Biochemist: The target is a minor capsid protein from Bacillota, possibly just one domain: MIKPIPKRLLPHNCTYKEYLGNTGEGDEWGADTPLKFVKVEEKTQLKVTSNGREIVGNARLFYDLTNSSGLSDKPVQNSKIIFKDREYRVVDTDVLCGEEDNPHHYEVMLK

The starting antibody Fv, numbered sequentially along each chain, is: VH: DVQLQESGPGLVKPSQSLSLTCSVTGYSIIYLILWNWIRQFPGNKLEWMGYIDNDGYTRYNPSLKNRVSITRDTSKNQFFLKLNSVTAEDTARYYCTREHYYISYWGQGTLVTVSA VL: DIVMTQSQKFMSTSVGDRVSITCKASQNIGGYLAWYQQKPGQSPKLLIYSADDRHTGVPDRFTGSGSGTDFTLTINNMKSEDLADYFCQQDYSVLLTFGAGTKLELK

In silico complex, binder last:
């Protein structure tokens, strides 16, 4: 059995504002959506690419599909995450799967 | 693999502060790690005191919040326990641990006696 | 606080026996329970995490079971090296709590 990320490893709350696209009057973001029981690790994030190791963000958010709350779907690219006094943009979201390819948690790359 | 070793004075006088160091070796950095302090009293009762994570975020046992602080020195792979205003009831063996989903790495523990 | 109760402080047993150690949580903790073995002069050693997952290197004779509030550590074919204190611990909440322990002794 693949264990959900324990809540004690998810001590953070933050605000998610979903990117709604550009409507011709600039970019739009949705309402403040509280996220509970997440983990924001504020470290330089690297990704292995065909060009070697590249910096892709300066934080990573862990969202457990069982123990975290607030999201209805996978975070959308360019959405905002507000954590403490910092505003981040979603670069990419990796969906980590458990048994039978069922989603287990999200790892959200932030810049 | 990861090894943890506690160090500090074995004898502390009442009303003073207890200060301990956990030295970590063999460590690979991974995400979702907590560094705990756990103590074991005479009679074997175990009590979680608090943790610090790799970003410096801390949580403490509410029964100890105003007396306990946990800090770190990432350049030395060390984290520290300070417990203020000790009494004989703080006599215990103090362990540092590493947690990733569960606690699998424990130091050997260091006995601290609080006595006049 | 989540209180973890191990109702038997001592259990007498013999080599080869099947031994069951129980732990009860004061509220539903799902499967967020670990079992530790501790021998004299040593630090605790993780046996079981997530109620029924055996930690690496732990012999097959150790099995964990239960969910919710009632949990059991079972030792099949007890060996002399298994004489120790056994503690349960919940990690459902930020505040970790432990049972008071169960000591296995020879009859």
């Amino acid at each position: 059995m693949i264990k959900p990320i324990p809540k004690r490893l998810l001590p953070h709350n933050c605000t998610y504002k979903e990117y709604l696209g550009n409507t011709g009057e600039g970019d739009e973001w949705g309402a403040d959506t509280p996220l509970k029981f997440v983990k924001v690790e504020e470290k330089t994030q690297l990704k292995v690419t065909s060009n070697g190791r590249e910096i892709v963000g300066n934080a990573r958010l862990f969202y457990d599909l069982t123990n975290s709350s607030g999201l209805s779907d996978k975070p959308v690219q360019n959405s905002k995450i507000i954590f403490k006094d910092r505003e981040y943009r979603v670069v990419d979201t990796d969906v980590l799967c458990g048994e039978e390819d069922n989603p287990h948690h999200y790892e959200v790359m932030l810049k | 693999d990861v090894q943890l070793q506690e160090s500090g004075p074995g004898l502390v006088k009442p009303s003073q502060s207890l200060s301990l160091t956990c030295s970590v070796t063999g460590y690979s950095i991974i995400y979702l790690i907590l560094w705990n302090w756990i103590r074991q009293f005479p009679g074997n009762k175990l009590e979680w005191m608090g943790y610090i994570d790799n970003d410096g975020y801390t949580r403490y046992n509410p029964s100890l919040k105003n007396r306990v602080s946990i800090t770190r020195d990432t350049s030395k792979n060390q984290f520290f326990l300070k417990l203020n205003s000790v009494t004989a009831e703080d006599t215990a063996r103090y362990y540092c641990t590493r947690e990733h989903y569960y606690i699998s790495y424990w130091g050997q523990g260091t006995l601290v006696t609080v006595s006049a | 606080d989540i209180v973890m109760t191990q109702s038997q402080k001592f259990m007498s047993t013999s080599v080869g026996d099947r031994v069951s150690i129980t732990c009860k949580a004061s509220q539903n903790i799902g499967g967020y329970l670990a079992w530790y073995q501790q021998k004299p002069g040593q630090s605790p050693k993780l046996l079981i995490y997530s109620a029924d997952d055996r930690h690496t290197g732990v012999p097959d004779r150790f099995t964990g079971s239960g969910s919710g509030t009632d949990f059991t550590l079972t030792i099949n074919n007890m060996k002399s090296e298994d004489l120790a204190d056994y503690f349960c611990q919940q990690d459902y909440s930020v505040l970790l709590t432990f049972g008071a322990g169960t000591k296995l002794e020879l009859k």

Every structure and outcome here is a prediction, with no measurement behind it.

Rate the first mutant, heavy Tyr101 to Asp with light Leu96 to Asp.

Structural biologist: The tyrosine lies against target Ile5, Pro6 and Leu9, and the leucine against target Arg8. Very harmful, most likely. No reliable pose emerges, though charge is plausibly unwelcome on that greasy patch.

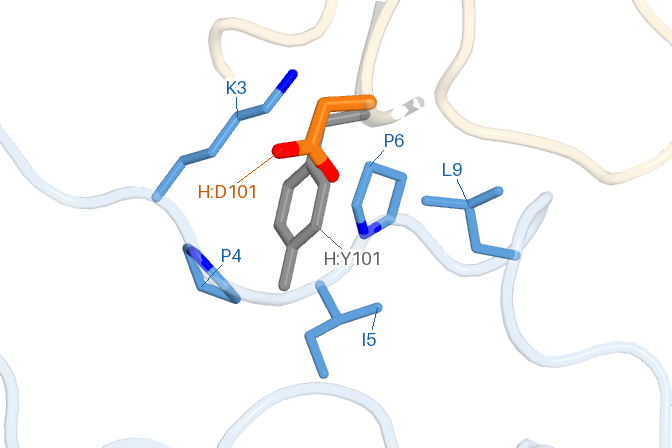
Heavy Tyr101 to Asp near target Ile5, Pro6 and Leu9, with the old side chain gray, the new orange and the target blue. Dashes in these pictures mark polar contacts in a single prediction; a bond that most other predictions lack is treated as absent in the text.

Biochemist: How does heavy Tyr57 to Asp fare against the parent?

Structural biologist: This CDR-H2 tyrosine rests on target His12. The mutant is predicted to fare better and becomes the parent. Aspartate forms a salt bridge with target Lys84, probably worth more than the ring contact, and heavy Tyr31 gains contacts with target Glu41 and Arg60.

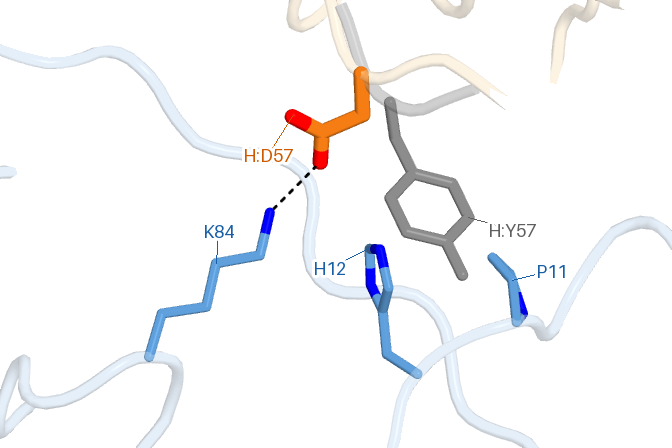
Heavy Tyr57 to Asp, with target Pro11, His12 and Lys84.

Biochemist: What happens to affinity with heavy Tyr31 to His and light Asp91 to Ser?

Structural biologist: The tyrosine contacts target Glu41, Arg60 and Phe62, hydrogen-bonding to Arg60; the aspartate grazes target Arg8. Predicted affinity rises, and both changes stay. Histidine keeps all three neighbors but hydrogen-bonds to Glu41 instead, while serine remains marginal. The new bond may help, but neither change is tested alone.

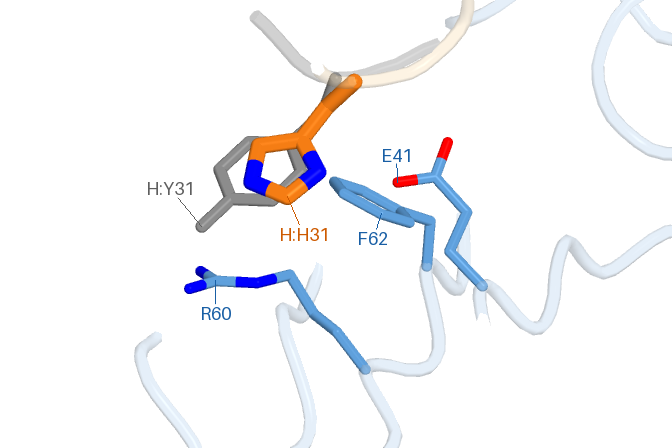
Heavy Tyr31 to His, with target Glu41, Arg60 and Phe62.

Biochemist: Tell me whether heavy Leu32 to Ala binds better or worse.

Structural biologist: This CDR-H1 leucine nestles against target Ile5, Lys39 and Phe62, its backbone bonded to target Glu41. Far worse, by prediction. The complex has no dependable pose; presumably a methyl group cannot fill the space.

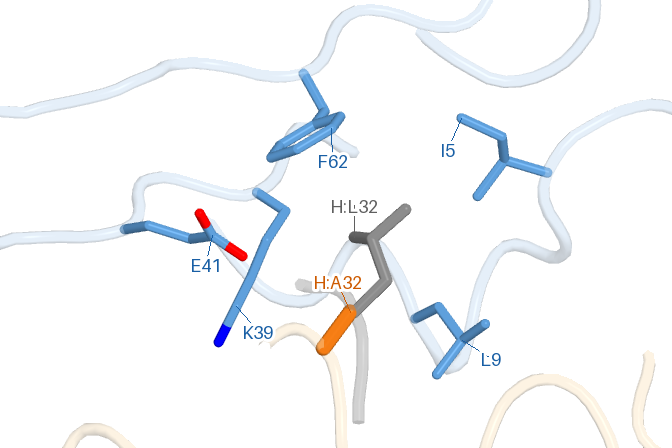
Heavy Leu32 to Ala, with target Ile5, Leu9, Lys39, Glu41 and Phe62.

Biochemist: How do you rate heavy Leu34 to Arg with light Leu95 to Val?

Structural biologist: Leu34 meets target Arg8 and Leu9, while Leu95 only brushes Arg8. Strongly harmful, most likely. The new arginine bonds to Arg8's backbone but puts two positive charges together, and heavy Asn36, Tyr51 and Glu99 each lose a contact with Arg8. Valine has no stable contact. I suspect repulsion, though the changes come together.

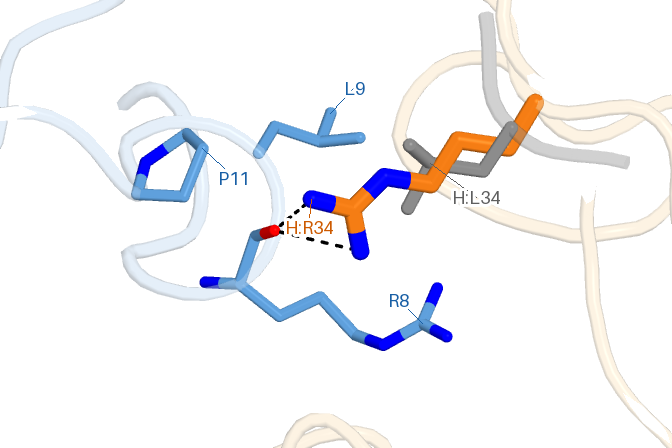
Heavy Leu34 to Arg, with target Arg8, Leu9 and Pro11.

Biochemist: How does a light-chain mutant compare, with Ile29 to Val, Gly30 to Glu, His55 to Tyr and Leu95 to Val?

Structural biologist: Of these, only Leu95 reaches the target, skimming Arg8. It fares better in the predictions, so all four carry forward. None of the new residues holds a contact. Light Ser93 gains a backbone hydrogen bond to target Arg8, but light Asp52 loses its salt bridge to target Lys3. The contacts don't clearly explain the gain.

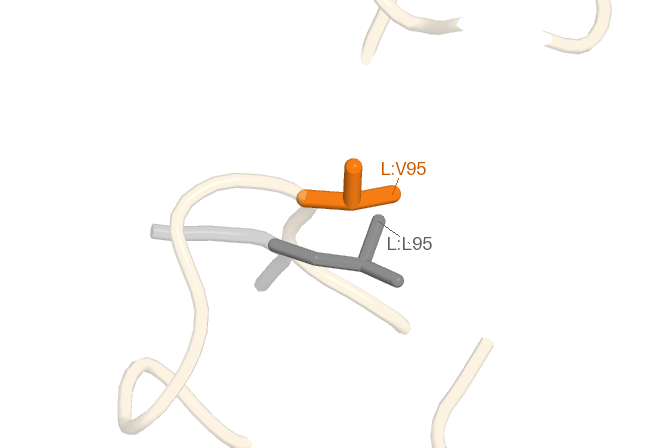
Light Leu95 to Val, with no target residue close enough to draw.

Biochemist: What do heavy Asp55 to Asn and heavy Tyr101 to Leu do to affinity?

Structural biologist: Asp55 touches target Glu41 and bonds to the backbone of target Glu42; Tyr101 covers its nonpolar patch. Expected affinity falls. Asparagine bonds to the target backbone at Val40 and Glu42, but leucine reaches only Leu9, abandoning Ile5 and Pro6. That lost coverage may be the cost.

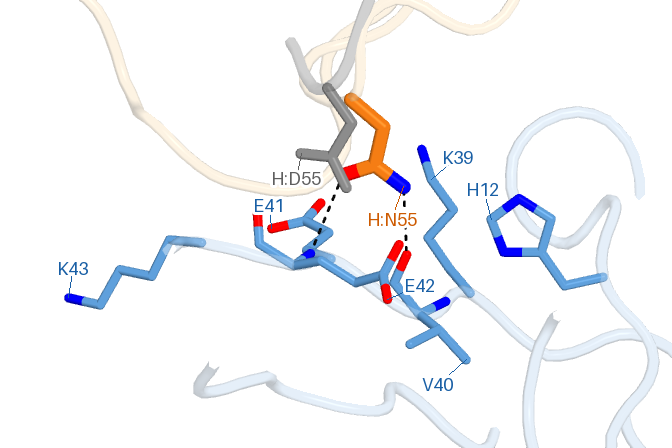
Heavy Asp55 to Asn, with target Lys39, Val40, Glu41 and Glu42.

Biochemist: Is heavy Leu32 to Val better or worse than the parent?

Structural biologist: The leucine still spans target Ile5, Lys39 and Phe62. The prediction is much worse. Valine keeps Phe62 and the backbone bond and picks up target Leu9, but loses Ile5 and Lys39. Together with the alanine result, this suggests that reach matters as well as greasiness.

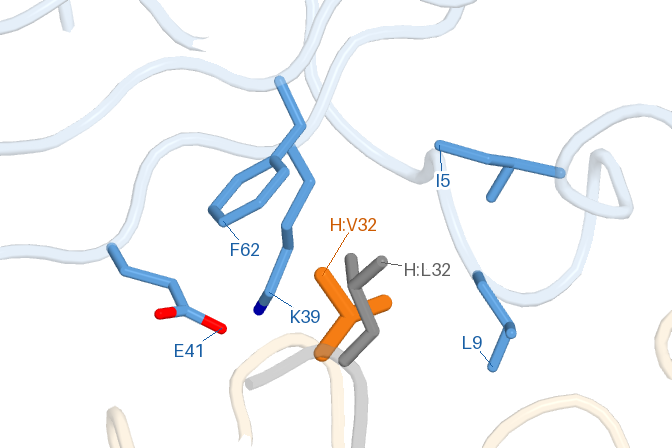
Heavy Leu32 to Val, with target Ile5, Leu9, Lys39, Glu41 and Phe62.

Biochemist: Rate heavy Tyr51 to Asp combined with heavy Tyr101 to Leu.

Structural biologist: Tyr51 leans on target Arg8, and Tyr101 on target Ile5, Pro6 and Leu9. Probably harmful. Aspartate makes a salt bridge with Arg8, but heavy Arg59 brings a like charge close, and leucine again contacts only Leu9. Both mutants carrying that leucine slip, which implicates it without isolating it.

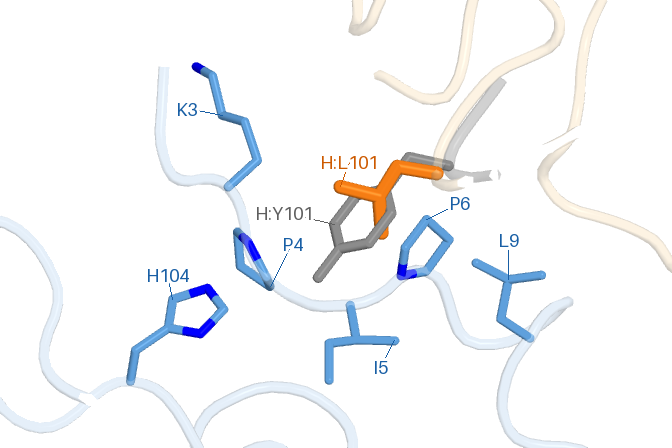
Heavy Tyr101 to Leu, with target Ile5, Pro6, Leu9 and His104.

Biochemist: How does light Gly31 to Ser fare?

Structural biologist: This CDR-L1 glycine has no lasting target contact. The mutant is predicted to fare about equally, so the parent stays. Serine makes no contact either.

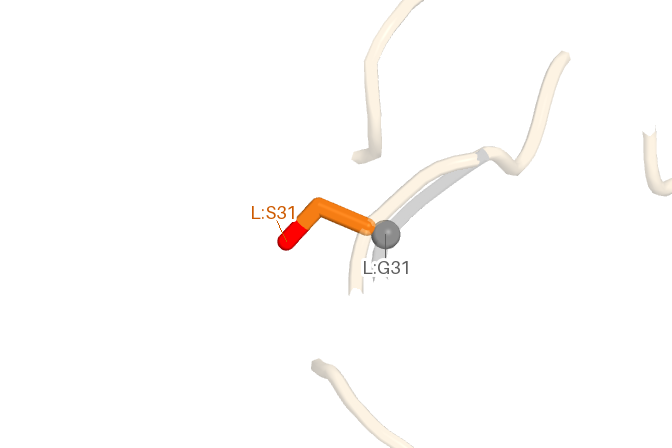
Light Gly31 to Ser, with no target residue near enough to show.

Biochemist: What happens to affinity when heavy Glu99 changes to Gln?

Structural biologist: This CDR-H3 glutamate forms a salt bridge with target Arg8. Computed affinity falls sharply. Glutamine still hydrogen-bonds to the arginine, but heavy Tyr51 loses its contact there. Since the two side chains are almost the same shape, the charge is probably what counts.

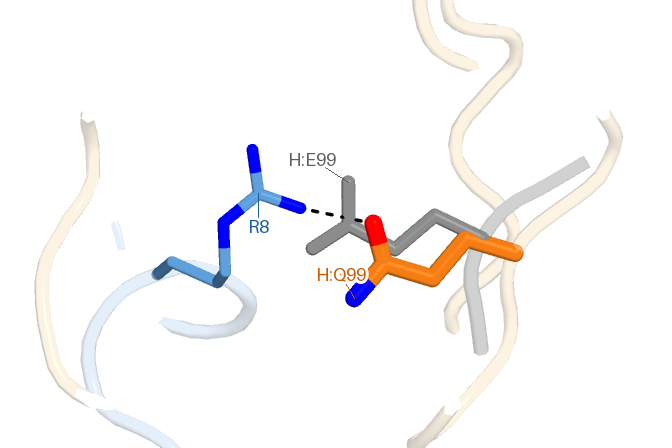
Heavy Glu99 to Gln, with target Arg8.

Biochemist: Does heavy Ile30 to Gln leave binding better or worse?

Structural biologist: The isoleucine just grazes target Glu41. Neither; modelled binding looks about equal, and the change is dropped. Glutamine is equally peripheral, so little seems at stake.

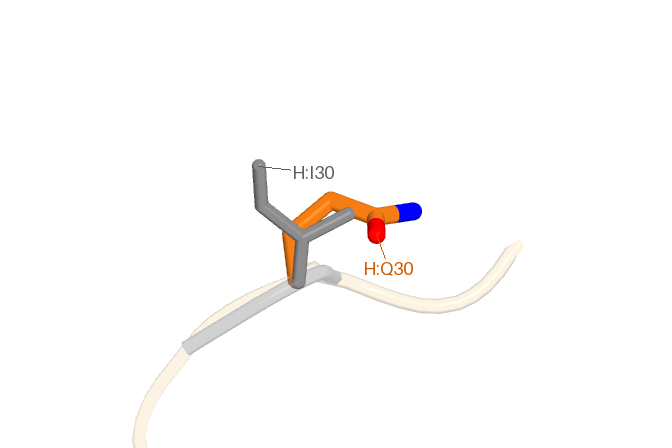
Heavy Ile30 to Gln, with no target residue in drawing range.

Biochemist: What is your rating of heavy Leu34 to Trp with heavy Asp55 to Arg?

Structural biologist: Leu34 sits against target Arg8 and Leu9, and Asp55 beside target Glu41 and Glu42. Severely harmful, most likely. Without a trustworthy pose I can only guess: tryptophan may be too bulky, or arginine may forfeit the backbone bond to Glu42.

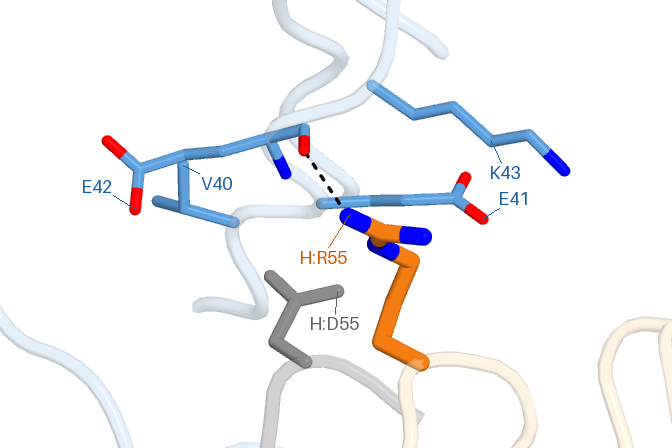
Heavy Asp55 to Arg, with target Val40, Glu41, Glu42 and Lys43.

Biochemist: How does heavy Ile29 to His compare?

Structural biologist: That isoleucine makes no consistent target contact. The mutant is expected to do about equally well and is not kept. Histidine also stays clear, and heavy Glu99 regains some packing against target Arg8 without evident benefit.

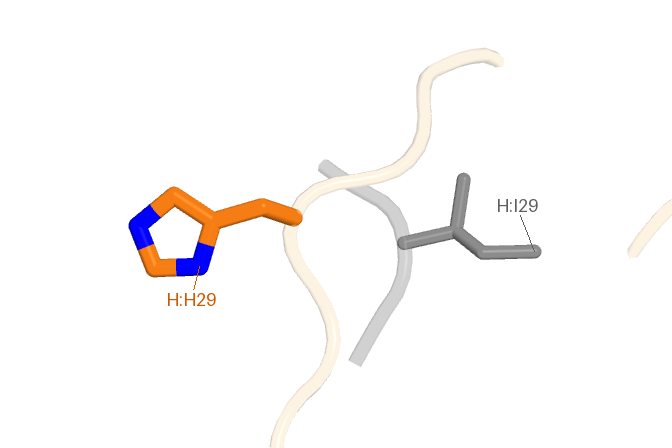
Heavy Ile29 to His, with the old binder laid onto the new pose and no target residue close enough to draw.

Biochemist: What happens to affinity with heavy Leu34 to Ile, heavy Asp55 to Glu, light Val94 to Ile and light Leu96 to Glu?

Structural biologist: Both leucines touch target Arg8, Leu34 also meeting Leu9. Val94 bonds to Arg8 through its backbone, and Asp55 adjoins target Glu41 and Glu42. Predicted affinity falls. Glu96 and Glu55 form salt bridges with target Arg8 and Lys39 respectively, and Ile94 adds contact with Arg8. However, Ile34 loses Arg8, while Glu55 gives up the Glu42 bond and nears the like-charged Glu41. Those costs may outweigh the gains, but I cannot apportion them.

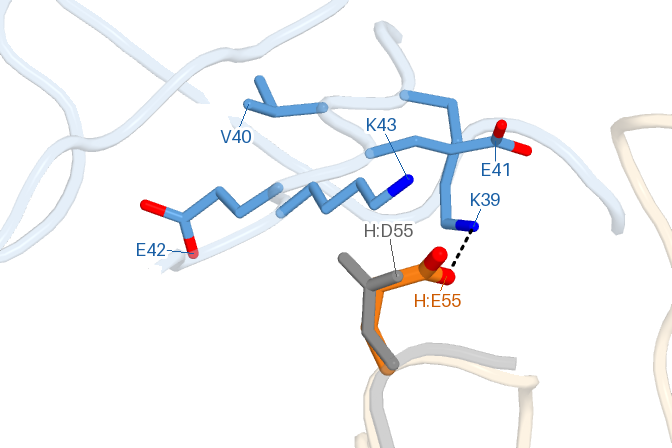
Heavy Asp55 to Glu, with target Lys39, Glu41 and Glu42.

Biochemist: Which design is best overall?

Structural biologist: The one combining heavy His31 and Asp57 with light Val29, Glu30, Tyr55, Ser91 and Val95. It is predicted to bind far better than the start, with a confidently modelled interface: VH: DVQLQESGPGLVKPSQSLSLTCSVTGYSIIHLILWNWIRQFPGNKLEWMGYIDNDGDTRYNPSLKNRVSITRDTSKNQFFLKLNSVTAEDTARYYCTREHYYISYWGQGTLVTVSA VL: DIVMTQSQKFMSTSVGDRVSITCKASQNVEGYLAWYQQKPGQSPKLLIYSADDRYTGVPDRFTGSGSGTDFTLTINNMKSEDLADYFCQQSYSVVLTFGAGTKLELK

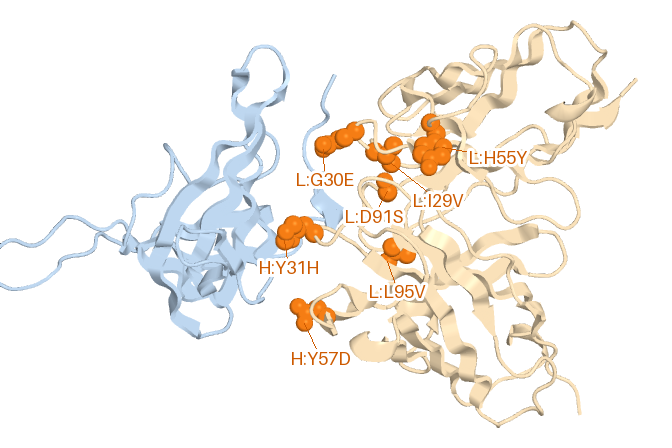
The final complex, with the target pale blue, the binder pale orange and side chains differing from the start as orange spheres.

Biochemist: What does this target want from a binder?

Structural biologist: The predictions favor surrounding target Arg8 with a negative charge at heavy 99, packing from heavy Leu34, heavy Tyr51 and light Leu96, and backbone bonds from light 93 and 94. Nonpolar target Ile5, Pro6, Leu9 and Phe62 appear to need leucine's reach at heavy 32 and a broad ring at heavy 101.

Aspartates at heavy 53, heavy 57 and light 53 pair with target Lys39, Lys84 and Lys3 respectively, while heavy His31 and Asp55 hydrogen-bond to target Glu41 and the Glu42 backbone.

The predictions argue against shortening heavy Leu32 or neutralizing heavy Glu99. Less certainly, they disfavor bulk or positive charge at heavy 34, a smaller residue at heavy 101, and extra salt bridges to Arg8 that come with lost packing.